Replacements in a nanobody against a DUF3870 protein

The target is a DUF3870 domain-containing protein from Bacillota: MKTLIVAGHARLPGGMAAKSLYETITITAEVDRKYGVIIEASCTLATEHARTYFSSLLKGYSLQDGLEEPLEEIRTRYLGKAGNALESALKDLYKQYQQVNS

The starting nanobody, numbered sequentially rather than by an antibody scheme: QVQLVESGGGVVQTGDSLMLSCTVSGHLSDDNLLGWFRQTPRKQREFVAAISSEGDTTIYGNSVKGRFTVSRDNAKNMVYLRMNSLKPEDTAVYFCAVRDFSLGRSLSRFVYDYWGQGTQVTVSS

Computed backbone of the complex, before any changes:
Amino acid sequence: MKTLIVAGHARLPGGMAAKSLYETITITAEVDRKYGVIIEASCTLATEHARTYFSSLLKGYSLQDGLEEPLEEIRTRYLGKAGNALESALKDLYKQYQQVNS
Amino acid sequence: QVQLVESGGGVVQTGDSLMLSCTVSGHLSDDNLLGWFRQTPRKQREFVAAISSEGDTTIYGNSVKGRFTVSRDNAKNMVYLRMNSLKPEDTAVYFCAVRDFSLGRSLSRFVYDYWGQGTQVTVSS
């Protein structure tokens, strides 16, 4: 298998009351094993448009270059309440990636 | 010391096909990713497609998946982008770029290590 799924999680601030047990945001990325390049990405944002837009910020970047560029894209392009949670989930994903490649 | 030159841009009609080429010269390691990006004046650079040095990993941006195909010919040091079912929103300057993984971690905000000058693609209604 030439790819891996890497995932990161973070809690949403002030989540929806009726669904508080699952108030986490999850980012998943399919990365190639050799170079860590993001081939596909998704997250648990509520709308398809938001998930697709988020994916477009990540595809083509290599996790071997760290997170500075992807984090900047999120900061400047996603202004919803989930923005900090997306950043935290992406940082968690990066930690998982580093553990798999250690 | 790596140079990339795009060609094949032009003006076409909605629904047409077009193939872009990129010639790679200079010292490029066997561990690389060749890709295509595009940009209009009002938008940040958008990832279009990329292909690994062995040709077995391809990546497509969400807006072009299913319509565009990236390929490479390592014997000729070329990468291609075949663009089918073109739409006015595909109008952009298209850049060829390479990420050379032998250079280690990039600290550049552009991520890919070497870039071409770009070729204009214009899709009319």

Every structure here, and every effect of a sequence change, is a computed prediction rather than a measurement.

1. What is your call on the binder's Arg105→Ser + Ser106→Pro: keep, cut, or indifferent? Prediction: cut; binding worsens sharply. In the starting design, these CDR3 residues meet target Asp65, Arg105 by packing and Ser106 through a backbone hydrogen bond. Proline has no amide hydrogen to donate and restricts the loop, which may matter, but the variant has no reliable pose to inspect.

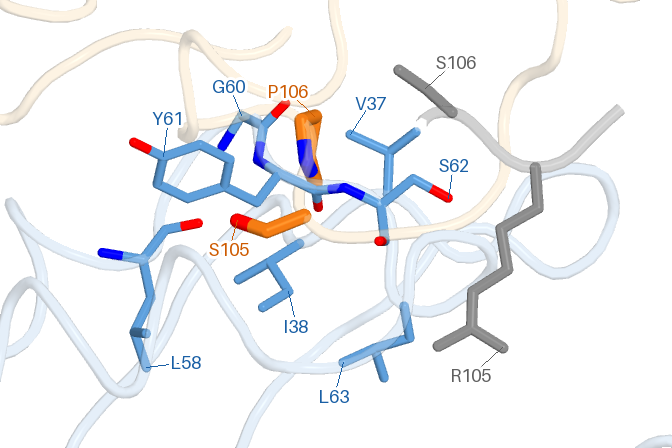
Arg105→Ser + Ser106→Pro laid onto the earlier pose near target Gly60, Tyr61 and Ser62, with old side chains gray, new ones orange and target residues blue. In every panel, a dashed line is a polar contact in that particular model; the discussion ignores those that don't recur across predictions.

2. Can we order Thr58→Arg + Phe110→Tyr without worrying about losing binding? Prediction: yes, binding should improve. In CDR2, Thr58 only grazes target Ile39 and Arg58 finds no lasting partner; in CDR3, neither residue at 110 holds a contact. Binder Thr57 gains a hydrogen bond to target Asp32, but the replaced residues' own contacts do not explain the gain. This variant becomes the current lead.

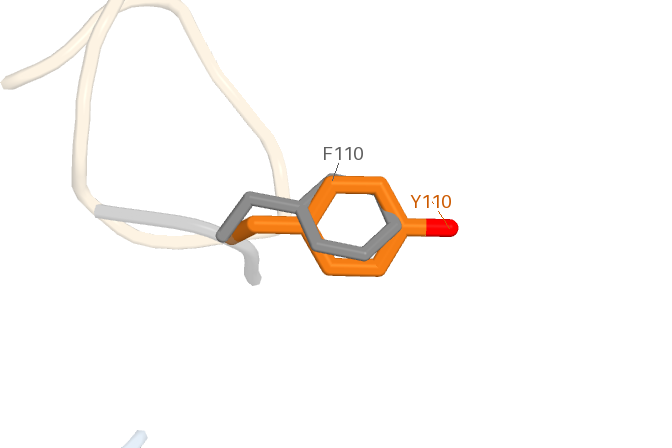
Phe110→Tyr, with no target residue close enough to be drawn.

3. Does Ser52→Ile impair binding to the target? Prediction: no, it improves binding. In CDR2, serine packs only against target Tyr35, whereas isoleucine reaches target Asp32, Tyr35 and Val37. Its branched hydrocarbon probably covers the aromatic ring and valine better. Binder Glu54 also picks up target Lys34, while Thr57 loses its new hydrogen bond and Ile59 leaves target Val37. Ile52 joins the current lead.

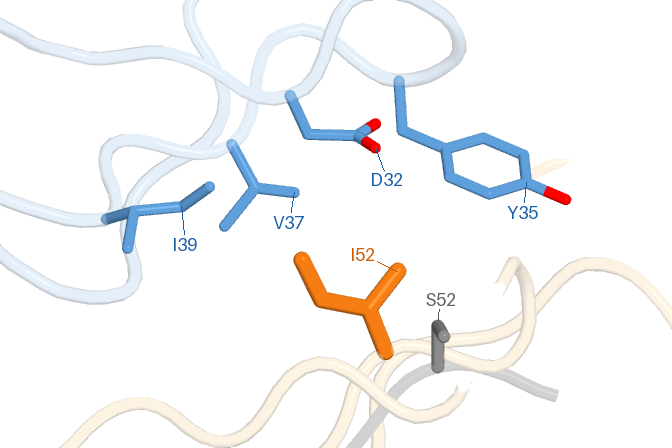
Ser52→Ile beside target Asp32, Tyr35, Val37 and Ile39.

4. Would Ile52→Thr + Ile59→Gln + Arg99→Lys + Tyr110→Asn help or hurt the interaction? Prediction: hurt, badly. In the current lead, Ile52 covers the Tyr35 patch of the target, Ile59 lies against target Ile39 and Lys59, Arg99 forms a salt bridge with target Asp65, and Tyr110 makes only glancing contact. Making both isoleucines polar plausibly weakens their packing, but no dependable pose emerges and the four effects cannot be separated.

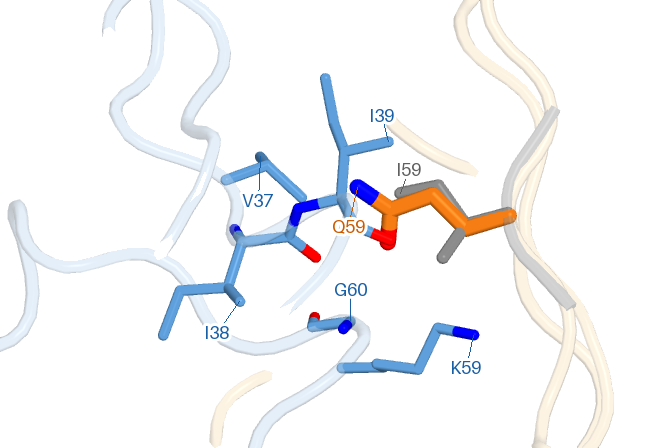
Ile59→Gln laid onto the earlier pose near target Val37, Ile39 and Lys59.

5. Keep, cut, or indifferent: Leu33→Phe + Ser53→Gly + Ser106→Thr + Tyr112→His? Prediction: cut; binding worsens. In CDR1, the larger Phe33 sits against target Gly60 where leucine met Val37. Three hydrogen bonds to the target disappear: Ser53 to Tyr35, Ser106 to Asp65, and Tyr112 to the Gly60 backbone. Binder Glu54, Thr57 and Ile59 also lose packing, so the cost may be spread widely.

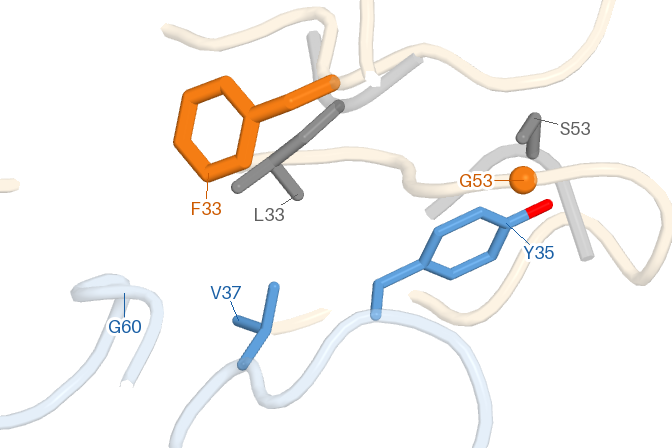
Leu33→Phe + Ser53→Gly near target Tyr35, Val37 and Gly60.

6. Is it safe to order Ile52→Tyr + Arg105→Ser + Ser106→Pro + Asp113→Thr? Prediction: no, binding likely drops steeply. The variant cannot be placed reliably on the target. It alters Ile52, which covers target Tyr35 and Val37, and both CDR3 neighbors that hold target Asp65; Asp113 has no stable contact to lose. The serine and proline pair already fares poorly in variant 1, so this says little about Tyr52 or Thr113.

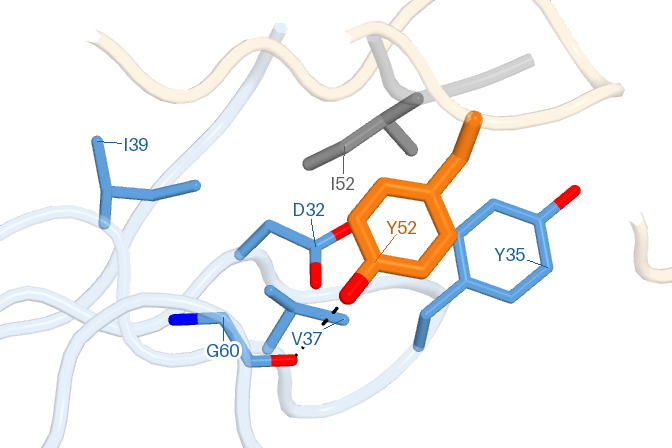
Ile52→Tyr near target Asp32, Tyr35 and Val37.

7. Does Tyr110→Phe + Val111→Arg impair binding? Prediction: no; binding is left about intact. Both rings at 110 merely brush the target. Next door in CDR3, arginine packs against target Tyr61 and Glu69 just as valine does, presumably using the hydrocarbon stretch of its side chain, and its charge finds no partner. The current lead stays.

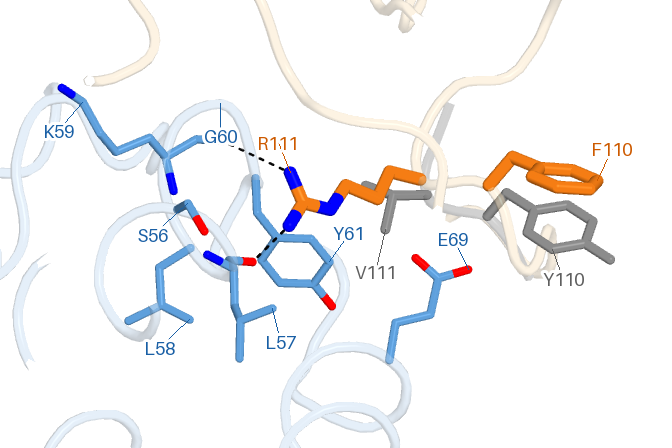
Tyr110→Phe + Val111→Arg near target Gly60, Tyr61 and Glu69.

8. Would Asp31→Asn + Arg105→Asp + Arg109→Asn + Val111→Phe help or hurt? Prediction: hurt, by a wide margin. In CDR1, neutral Asn31 still bonds to target Tyr35 but gives up the salt bridge to target Lys34. Asp105 lets go of target Asp65, plausibly through repulsion between like charges, and Asn109 loses a faint touch on target Glu69. Phe111 spreads across target Tyr61, Ser62 and Asp65, yet that broader contact does not rescue the combination.

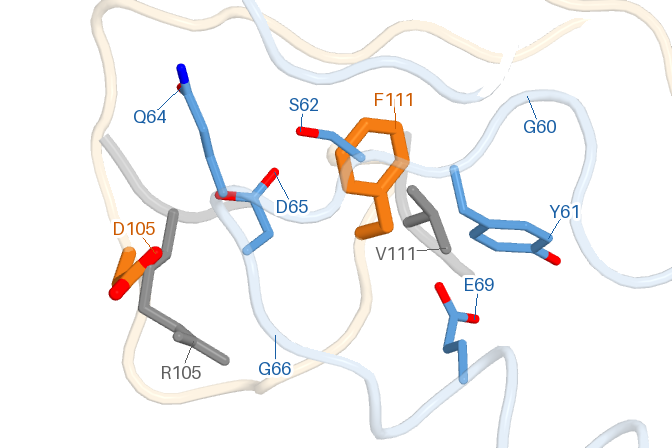
Val111→Phe + Arg105→Asp near target Tyr61, Ser62, Asp65 and Glu69.

9. What is your call on Arg58→Thr + Val111→Arg: keep, cut, or indifferent? Prediction: indifferent; binding is essentially flat. Neither residue at 58 engages the target. Arg111 retains valine's packing on target Tyr61 and Glu69 and adds a salt bridge to target Glu68. An exposed ion pair competes with water and may be worth little, though the change at 58 could mask a benefit. Neither replacement is taken up here.

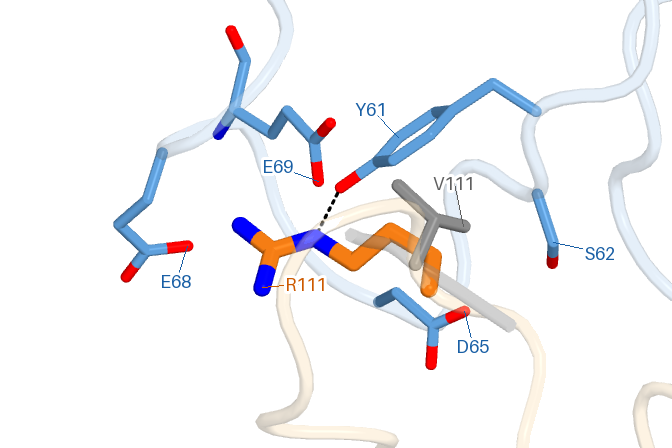
Val111→Arg near target Tyr61, Glu68 and Glu69.

10. Can we order Tyr112→Phe without risking binding? Prediction: no, binding likely drops. This CDR3 tyrosine forms a hydrogen bond with the backbone of target Gly60, which phenylalanine hardly reaches. Since only the hydroxyl is removed, that bond is the likely source of the difference. Histidine also misses it in variant 5.

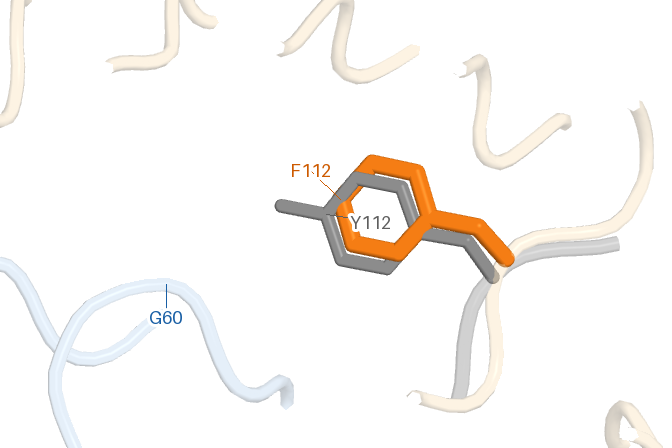
Tyr112→Phe beside target Gly60.

11. Does Gly104→Pro + Leu107→His + Arg109→Gly + Val111→Arg impair binding? Prediction: no, it improves binding. Pro104, His107 and Gly109 touch the target lightly at most, like their predecessors. Arg111 keeps the packing on target Tyr61, now bonds to the backbone of target Lys59 and Gly60, and uses its own backbone to bond to target Glu69. Binder Arg105 gains a salt bridge to that glutamate, although it and Ser106 lose their hydrogen bonds to target Asp65. Because Arg111 brings no net gain in variants 7 and 9, the other replacements may reshape CDR3 to position it. All four enter the current lead.

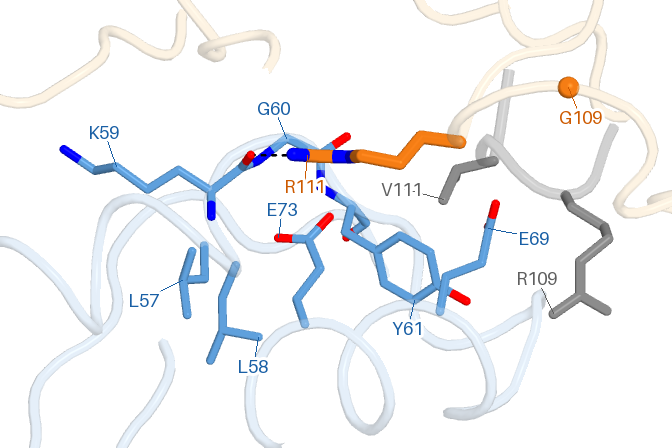
Val111→Arg + Arg109→Gly near target Lys59, Gly60, Tyr61 and Glu69.

12. Would Arg111→Ile help or hurt the interaction? Prediction: hurt. Isoleucine packs against target Tyr61 and Asp65, but the hydrogen bonds to target Lys59, Gly60 and Glu69 vanish. So does a bond the current lead makes from Tyr110 to target Glu73. This single replacement suggests that, in this version of the loop, arginine's reach and hydrogen-bond donors supply something packing alone cannot.

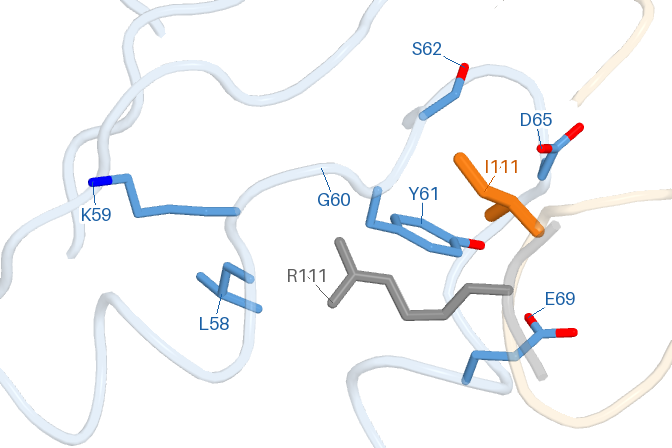
Arg111→Ile near target Lys59, Gly60, Tyr61 and Asp65.

13. Keep, cut, or indifferent: Asp31→Glu + Arg99→Thr + Arg111→Met + Tyr112→Val? Prediction: cut; binding worsens greatly. Glu31 preserves the charge facing target Lys34, but the other replacements remove the groups that pair with target Asp65 and bond to the backbone of target Lys59 and Gly60. Losing several polar anchors is a plausible cause, although no trustworthy pose is available to confirm it.

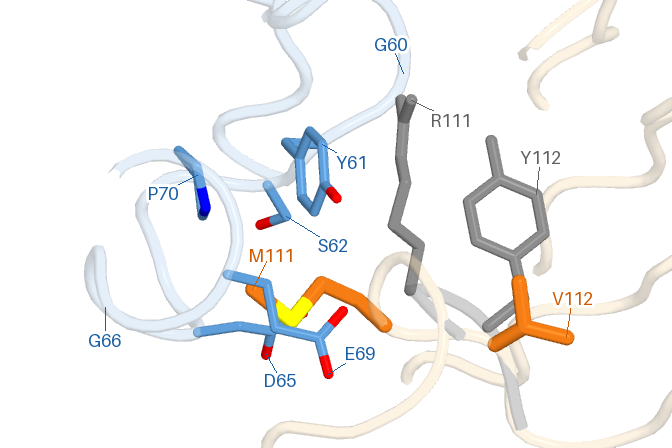
Arg111→Met + Tyr112→Val near target Gly60, Tyr61 and Glu69.

14. Can we order Arg99→Gly + Tyr110→Phe without losing binding? Prediction: no, binding likely falls a long way. Glycine forfeits the salt bridge to target Asp65, and Phe110 packs against that aspartate where tyrosine bonded to target Glu73. The whole pose shifts, pulling binder Asp31 off target Tyr35 and breaking the hydrogen bond from binder Gln44 to target Arg77. Arg99 may help hold the orientation, but the lost hydroxyl could share the blame.

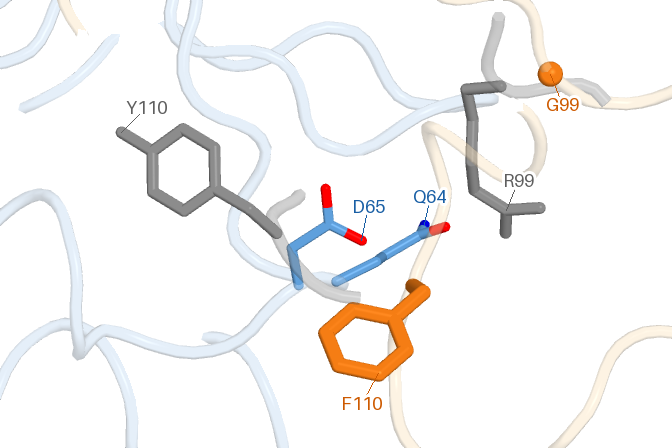
Tyr110→Phe + Arg99→Gly near target Gln64 and Asp65, with the old binder laid onto the new pose.

15. Does Leu33→Ile + Glu54→Gln + Arg99→Met + Arg105→Gly impair binding? Prediction: yes, severely. Ile33 still meets target Val37, and Gln54 still packs against target Tyr35. However, three salt bridges to the target go: Glu54 to Lys34, Arg99 to Asp65, and Arg105 to Glu69. Met99 settles against target Ser62, and Gly105 loses contact. The pattern suggests that packing cannot stand in for these paired charges.

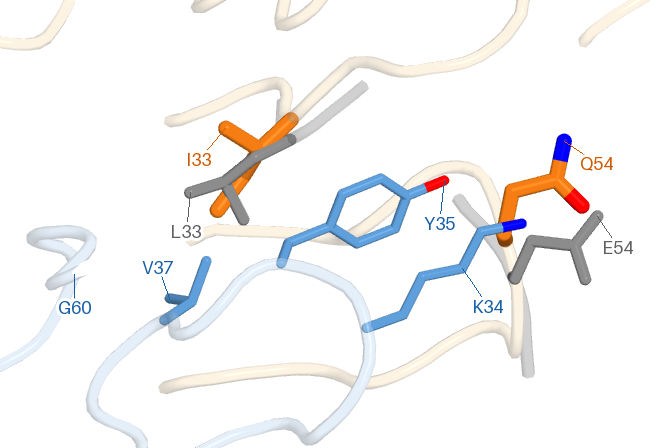
Glu54→Gln + Leu33→Ile near target Lys34, Tyr35 and Val37.

16. Would Ile52→Tyr + His107→Tyr + Tyr110→Phe + Arg111→Val help or hurt? Prediction: hurt, heavily. Tyr52 keeps target Tyr35 and Val37 and adds a hydrogen bond to target Asp32, but its neighbors Ser53 and Thr57 lose contacts, perhaps through crowding. Tyr107 drifts clear of the target, and Phe110 trades the bond to target Glu73 for a backbone bond to Glu69. Val111 still packs but cannot bond to the backbone of target Lys59 and Gly60, echoing variant 12.

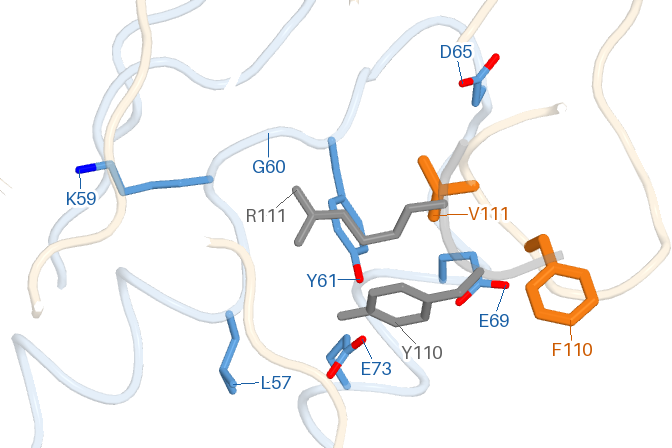
Arg111→Val + Tyr110→Phe near target Lys59, Gly60, Glu69 and Glu73.

The best design overall is variant 11, predicted to bind far better than the start, with a confidently modelled interface. It carries Ser52→Ile + Thr58→Arg + Gly104→Pro + Leu107→His + Arg109→Gly + Phe110→Tyr + Val111→Arg.

Its sequence is: QVQLVESGGGVVQTGDSLMLSCTVSGHLSDDNLLGWFRQTPRKQREFVAAIISEGDTRIYGNSVKGRFTVSRDNAKNMVYLRMNSLKPEDTAVYFCAVRDFSLPRSHSGYRYDYWGQGTQVTVSS

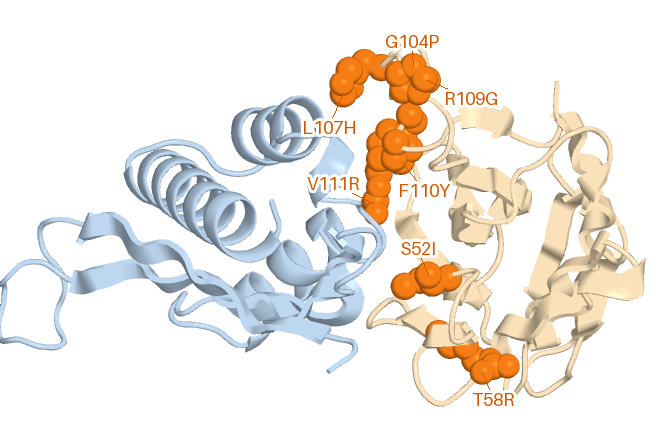
The final complex, with the target pale blue, the binder pale orange and side chains that differ from the start as orange spheres.

What does this target want from a binder? Over target Tyr35, Val37 and Ile39, the predictions favor medium-sized hydrophobic side chains: Ile52, supported by a single replacement, alongside Leu33 and Ile59. At the backbone of target Lys59 and Gly60, they favor long hydrogen-bond donors: Tyr112 and, in the altered CDR3, Arg111, each also tested alone.

They also favor matched charges, with binder Asp31 and Glu54 facing target Lys34, and binder Arg99 and Arg105 facing target Asp65 and Glu69, though this evidence comes only from combined replacements. Framework residues Gln44, Phe47, Tyr60, Asn62 and Lys65 complete the modelled interface but are never varied.

The predictions argue against removing the Tyr112 hydroxyl, making position 111 purely hydrophobic in the final loop, and pairing Ser105 with Pro106. Above all, be wary of replacing Arg99: every variant that does so, even with lysine, is predicted to bind far worse, although none changes it alone.